Student: The target is a DUF695 domain-containing protein from Variovorax sp. 770b2.

Target sequence: MYRFLKEFAPGFDKATQPERFTIVWKYQGNRGMPAIAEREHMDAMEDALETADGTGSSVTPVIVSTGNNVRQWIYYVQSRQEFVDRLKVTLQKMPGLPLEVRSERDPEWKTYEAFKASVRD

Starting antibody Fv: VH: QVQLVQSGAEVKKPGSSVKVSCKASGGGFNGHRISWVRQAPGQGLEWMGSILAILDFANYAQKFQGRVTITADESTSTAYMELSSLRSEDTAVYYCARLPGTGLRHWGQGTLVTVSS VL: DIQMTQSPSSVSASVGDRVTITCRASQGFSNYFNWYQQKPGKAPKLLIYAANNLQSGVPSRFSGSGSGTDFTLTISSLQPEDFATYYCQQNYGYSTFGQGTKVEIK

Backbone model:
């Protein structure tokens, strides 16, 4: 199961958001899907992270995948450090979440472009 | 291949502090959580806390809250656990363990800390 | 905090026996239960993760089951290398280990 960004505003420049973050939440679910209560925690974490305002650095959520006992969120961001700070604030409000987090530079958005190419419209 | 190499054994006096290091080789800290687990002689395993190293964000067991500090230095791929106000019951082997996934798959060799007067 | 009660504290068994170890959480939280084997002088080794998933390289005689608050590790036919101490762990951001079960030669 996927959600992904299909369309961009005119003039959107991917190169201004070169840092790719991947947030991983592994769960033990039913037929590879999370239980309702755990999904609600995942959704609350996502909402808190994505509605946090307004330091001025850009954050673009591009892919959310859920299945096979794993949920992943992929973001492209302008500032690595500002996104780290935003994520820390979120985790302080929601302690004990079973997350793994990685960051890579990807100024050409290769991960997003490969995913988009693999998905039939 | 991931290896976790810990600092050497230490002998400490009651009331002092100890800081144990855990260096990752073969992969760094990106994408991983580092946990600290101790085991007193003849006793079971006791989780102390963990850190998301890329964020420098730690969670602690309630028993150790206020006495333990877990930190990480991403540039050297090294995590640290510092335990203060040492008592004789803190004599234990201290392990770091790396969590790719839900289980503690990679473990350091352990660091013996002996607290004696 | 969640308390983990592991039973029995020890098992005296012979090669070929079926061994069952149970672990109970003080409250249901998630199915993030792991099982570890530890031999004297060595770091623990992961056997089972997420209640019932066998870690790579672990023999198929090991299996895990359970959900909610009650979890079980089973060794279907005990081998000489299986004499060790076994620990359960609940691991959902915060973690707690059971007190351990020593499996000994009868």
């Amino acid at each position: 199961m996927y959600r992904f960004l299909k369309e961009f505003a005119p003039g959107f420049d991917k190169a201004t958001q070169p840092e790719r973050f991947t947030i991983v939440w592994k769960y033990q679910g039913n037929r590879g899907m999370p239980a309702i209560a755990e999904r609600e925690h995942m959704d609350a974490m996502e909402d808190a992270l994505e509605t946090a305002d307004g330091t001025g650095s850009s954050v673009t959520p591009v892919i959310v995948s859920t299945g096979n006992n794993v949920r992943q969120w992929i973001y492209y961001v302008q500032s690595r450090q500002e996104f780290v700070d935003r994520l820390k604030v979120t985790l302080q409000k929601m302690p004990g979440l079973p997350l793994e987090v990685r960051s890579e530079r990807d100024p050409e958005w290769k991960t997003y472009e490969a995913f988009k190419a693999s998905v039939r419209d | 291949q991931v290896q976790l190499v810990q600092s050497g054994a230490e002998v400490k006096k009651p009331g002092s502090s100890v800081k144990v290091s855990c260096k990752a080789s073969g992969g760094g800290f990106n994408g991983h959580r580092i946990s600290w687990v101790r085991q007193a002689p003849g006793q079971g395993l006791e989780w102390m806390g963990s850190i998301l190293a890329i964020l420098d964000f730690a969670n602690y067991a309630q028993k150790f809250q206020g006495r333990v500090t877990i930190t990480a230095d991403e540039s050297t791929s090294t995590a640290y656990m510092e335990l203060s106000s040492l008592r004789s019951e803190d004599t234990a082997v201290y392990y770091c363990a790396r969590l790719p996934g839900t289980g503690l798959r990679h473990w350091g060799q352990g660091t013996l800390v002996t607290v004696s007067s | 905090d969640i308390q983990m009660t592991q039973s029995p504290s020890s098992v005296s068994a012979s090669v070929g026996d079926r061994v069952t170890i149970t672990c109970r959480a003080s409250q249901g939280f998630s199915n993030y239960f792991n099982w570890y084997q530890q031999k004297p002088g060595k770091a623990p080794k992961l056997l089972i993760y997420a209640a019932n998933n066998l870690q790579s390289g672990v023999p198929s005689r090991f299996s895990g089951s359970g959900s909610g608050t009650d979890f079980t590790l089973t060794i279907s036919s005990l081998q000489p290398e299986d004499f060790a101490t076994y620990y359960c762990q609940q691991n959902y951001g915060y973690s707690t280990f059971g007190q351990g079960t020593k499996v000994e030669i009868k």

All structures and binding effects here are computed rather than measured, and may be mistaken.

The first trial makes H:p.Phe57His and H:p.Gly101Ser, with H: and L: marking the antibody's heavy and light chains, each numbered sequentially. What happens?

Tutor: H:Phe57 in CDR-H2 rests against target Lys88, Leu91 and Gln92, while H:Gly101 in CDR-H3 grazes target Lys26. Predicted affinity falls sharply. Histidine keeps only the Leu91 contact, serine adds little, and H:Asn30 and H:Gly31 lose hold of the target strand spanning Val101 to Ser103. Either edit could be responsible.

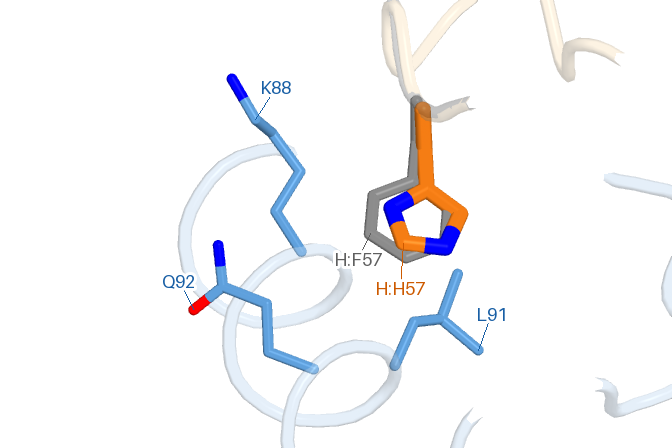
H:p.Phe57His beside target Lys88, Leu91 and Gln92, with the old side chain gray, the new orange and target residues blue. Dashes in these pictures mark polar contacts in a single prediction; the text goes by what most predictions agree on, which may be fewer bonds.

Student: What about H:p.Arg33Met with H:p.Leu55Trp?

Tutor: H:Arg33 in CDR-H1 hydrogen-bonds to the target backbone at Leu97 and Leu99, and H:Leu55 in CDR-H2 nestles against target Val84, Leu87 and Val101. This variant is far less likely to bind, by the model, and cannot be placed reliably on the target. Methionine cannot replace arginine's bonds and tryptophan may be too bulky, but their effects are not separated.

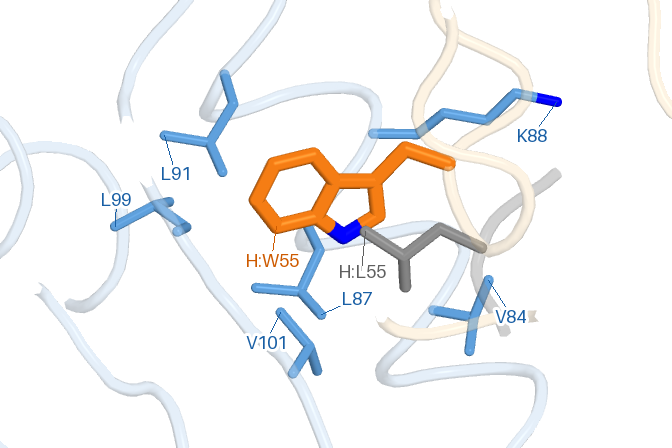
H:p.Leu55Trp among target residues including Val84, Leu87 and Val101.

Student: And H:p.Asp56Glu?

Tutor: H:Asp56 in CDR-H2 only brushes target Lys88. Predicted affinity falls. Glutamate keeps the charge but finds no lasting partner, and the contacts do not really explain the drop.

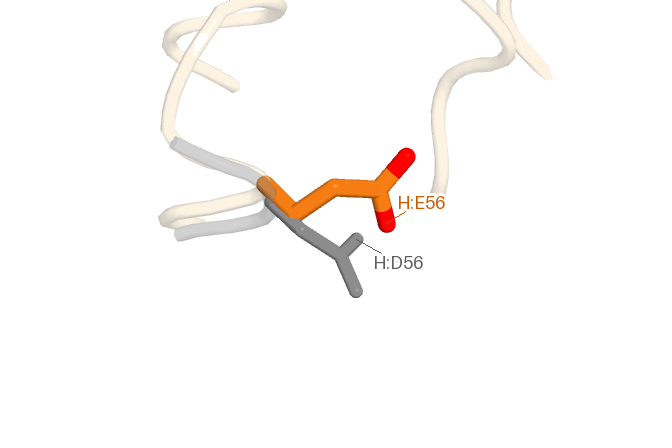
H:p.Asp56Glu, with no target residue near enough to draw.

Student: What does H:p.Gly31Arg do?

Tutor: H:Gly31 in CDR-H1 bonds backbone to backbone with target Val101. By the model, binding becomes less likely. The arginine lies against target Arg102, so like charges probably repel. H:Asn30 also loses target Arg102 and Ser103, and H:Arg33 loses its bond to target Leu99.

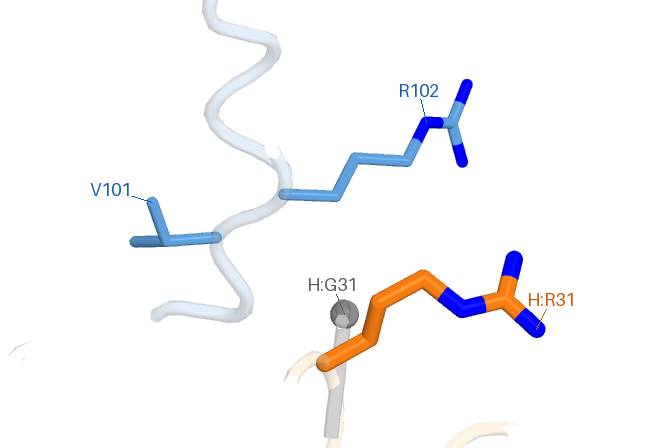
H:p.Gly31Arg beside target Val101 and Arg102.

Student: How does L:p.Tyr92Trp fare?

Tutor: L:Tyr92 in CDR-L3 leans on target Pro98. Predicted affinity falls steeply. Tryptophan meets target Trp25 and Glu38 instead, while H:Asn30 and H:Gly31 lose their strand contacts. The larger ring may shift the whole antibody.

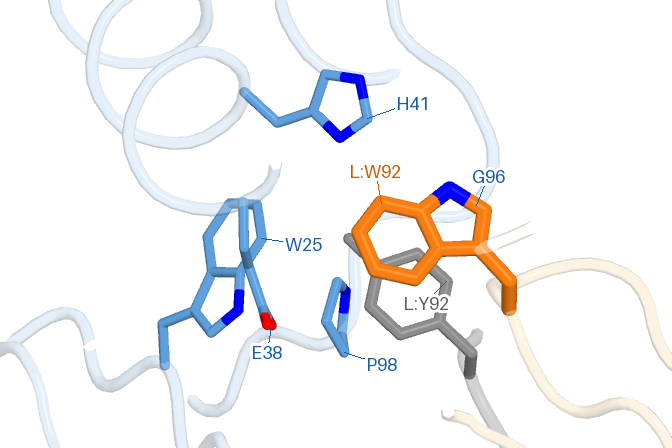
L:p.Tyr92Trp with target residues including Trp25, Glu38 and Pro98.

Student: What about H:p.Gly31Ser?

Tutor: The running best is still the starting design, with glycine bonded to the backbone of target Val101. Predicted affinity falls. Serine preserves that bond, but H:Asn30 loses its contacts and H:Arg33 releases target Leu99. Those losses may outweigh new packing, such as H:His32 against target Glu100.

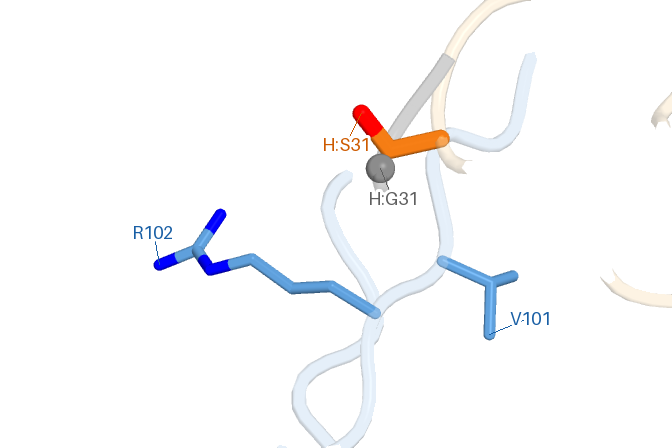
H:p.Gly31Ser beside target Val101 and Arg102.

Student: And H:p.Pro100Asp?

Tutor: H:Pro100 in CDR-H3 has no stable contact with the target. Predicted affinity rises, making this the running best. Aspartate forms a salt bridge with target Lys26, apparently worth more than any repulsion from nearby target Glu100. H:His32 gains a hydrogen bond to that glutamate, and L:Asn31 to the backbone of target Gln28. The H:Asn30 contacts and the bond from H:Arg33 to target Leu99 disappear.

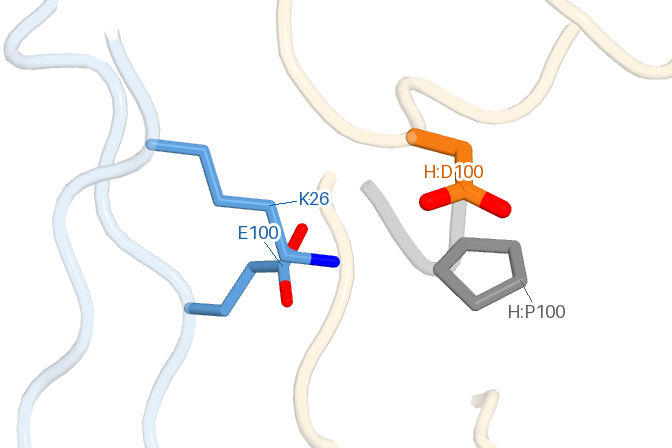
H:p.Pro100Asp with target Lys26 and Glu100.

Student: What does H:p.Gly31Ser do on this running best?

Tutor: The glycine again pairs with the backbone of target Val101. The design is more likely to bind, by the model, and serine is carried forward alongside H:Asp100. The backbone bond stays and H:Leu52 gains contact with target Val101, though H:Gly101 loses its bond to target Glu100. The contacts that serine cost earlier are already gone, which may be why the same edit now helps.

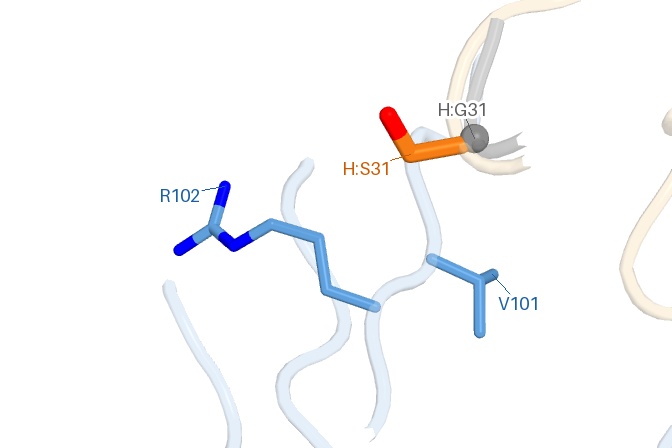
H:p.Gly31Ser next to target Val101 and Arg102.

Student: How about H:p.Gly101Gln?

Tutor: H:Gly101 lightly touches target Lys26 and Glu100. Predicted affinity falls a long way. Glutamine merely skims Lys26, so contacts explain little. The loop may need glycine's small size or backbone freedom, which would also fit the earlier trial with serine here.

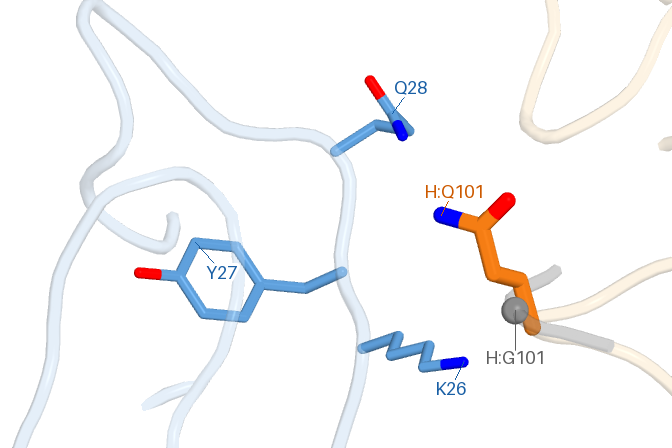
H:p.Gly101Gln near target Lys26, Tyr27 and Gln28.

Student: What happens with H:p.Ile54Tyr plus L:p.Tyr49Ser?

Tutor: H:Ile54 in CDR-H2 sits against target Val101 and Arg102, and the framework residue L:Tyr49 against target Gln28. The model makes binding far less likely. The new tyrosine reaches target Phe21 and Val84 and hydrogen-bonds to target Arg80 and Ser103, while serine loses Gln28. Crowding at H:54 or lost packing at L:49 could each be the cause.

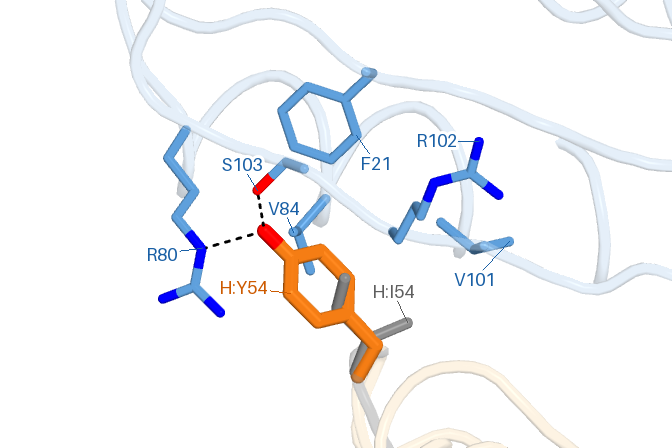
H:p.Ile54Tyr among target residues including Phe21, Arg80, Val101 and Ser103.

Student: And H:p.Ile54Phe with L:p.Tyr92Asp?

Tutor: H:Ile54 has the same partners, while L:Tyr92 now contacts target Trp25, His41 and Pro98, hydrogen-bonding to the histidine. Predicted affinity falls. Phenylalanine adds target Phe21, Arg80 and Ser103, but aspartate only grazes target Gly96, and L:Gly93 loses its backbone bond to that residue. Losing the ring at L:92 is a plausible cause, though not isolated.

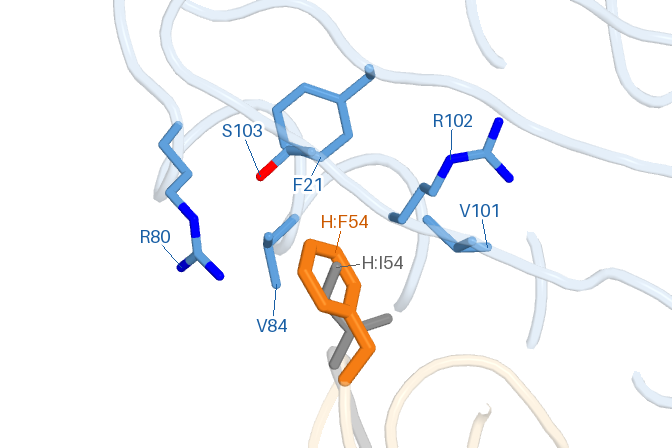
H:p.Ile54Phe among target residues including Phe21, Arg80, Val101 and Arg102.

Student: What does L:p.Phe29Tyr do?

Tutor: L:Phe29 in CDR-L1 lies against target His41. Predicted affinity is essentially unchanged, so the running best keeps phenylalanine. Tyrosine retains the packing and adds a hydrogen bond to His41, which perhaps only repays the cost of taking its hydroxyl out of water.

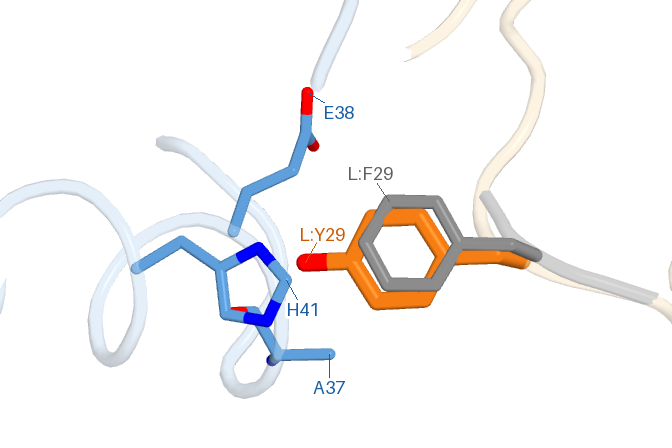
L:p.Phe29Tyr beside target Ala37, Glu38 and His41.

Student: How about H:p.Phe57Gln with L:p.Tyr92Phe?

Tutor: H:Phe57 covers target Lys88, Leu91 and Gln92, and L:Tyr92 still meets target Trp25, His41 and Pro98. Predicted affinity rises, and both edits join the running best. Glutamine lies along target Lys88 and hydrogen-bonds to its backbone. L:Phe92 gives up the bond to His41 but keeps the packing and adds target Leu97, while L:Ser30 gains a bond to target Glu38. A plain ring may suit this largely nonpolar patch, but neither edit can take the credit alone.

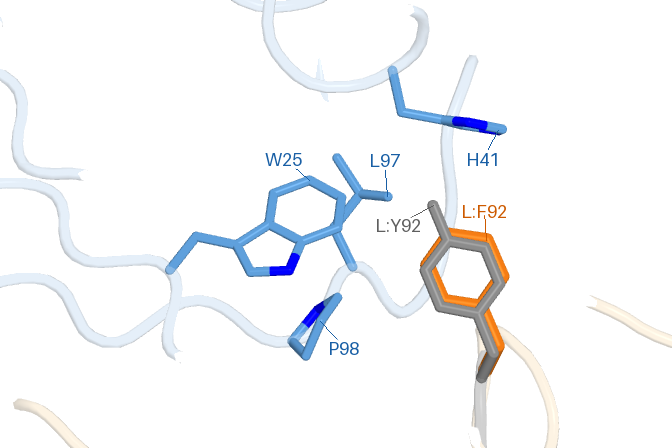
L:p.Tyr92Phe with target Trp25, His41, Leu97 and Pro98.

Student: And H:p.Leu99Lys?

Tutor: H:Leu99 in CDR-H3 presses against target Pro98. This design is less likely to bind, by the model. Lysine scarcely reaches the proline, H:Arg33 loses its bond to target Leu97, and L:Phe29 loses target Ala37 and Glu38. A charged side chain probably fits poorly beside proline's nonpolar ring.

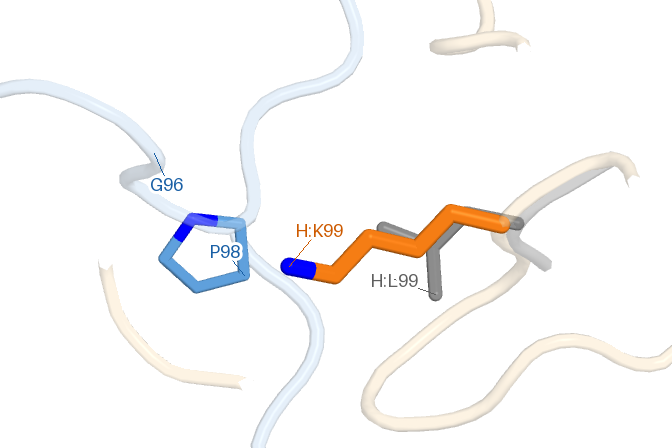
H:p.Leu99Lys near target Gly96 and Pro98.

Student: Which design is best overall?

Tutor: The one carrying H:p.Gly31Ser, H:p.Phe57Gln, H:p.Pro100Asp and L:p.Tyr92Phe. Its predicted affinity is far above the start's, and its interface is modelled with confidence.

Final sequence: VH: QVQLVQSGAEVKKPGSSVKVSCKASGGGFNSHRISWVRQAPGQGLEWMGSILAILDQANYAQKFQGRVTITADESTSTAYMELSSLRSEDTAVYYCARLDGTGLRHWGQGTLVTVSS VL: DIQMTQSPSSVSASVGDRVTITCRASQGFSNYFNWYQQKPGKAPKLLIYAANNLQSGVPSRFSGSGSGTDFTLTISSLQPEDFATYYCQQNFGYSTFGQGTKVEIK

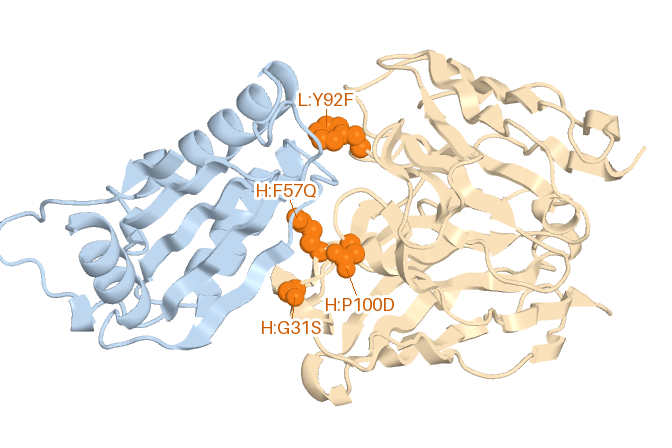
The whole final complex, target pale blue and antibody pale orange, with side chains that differ from the start as orange spheres.

Student: What does this target want from a binder?

Tutor: The predictions favor hydrogen bonds to its exposed backbone: H:Ser31 with target Val101, H:Arg33 with target Leu97, and L:Gly93 with target Gly96. Around target Pro98 they favor nonpolar side chains, namely H:Leu99 and a medium-sized aromatic ring at L:92. They also favor aspartate at H:100 facing target Lys26, and serine at H:31 helps only with that aspartate present.

The best design keeps aliphatic H:Ile54 and H:Leu55 against the target's strand and helix, polar H:Gln57 by target Lys88, and a salt bridge from H:Glu74 to target Arg80. On the light chain, L:Tyr32 bonds to target Trp25 and Glu38, and L:Tyr49 rests against target Gln28.

The predictions argue against positive charge at H:31 or H:99, lengthening H:Asp56, replacing H:Gly101, and tryptophan at L:92. Large rings at H:54 or H:55 and aspartate at L:92 look doubtful too, though they appear only in paired edits. Extra contacts alone do not ensure higher predicted affinity, so each edit needs judging in the design that will carry it.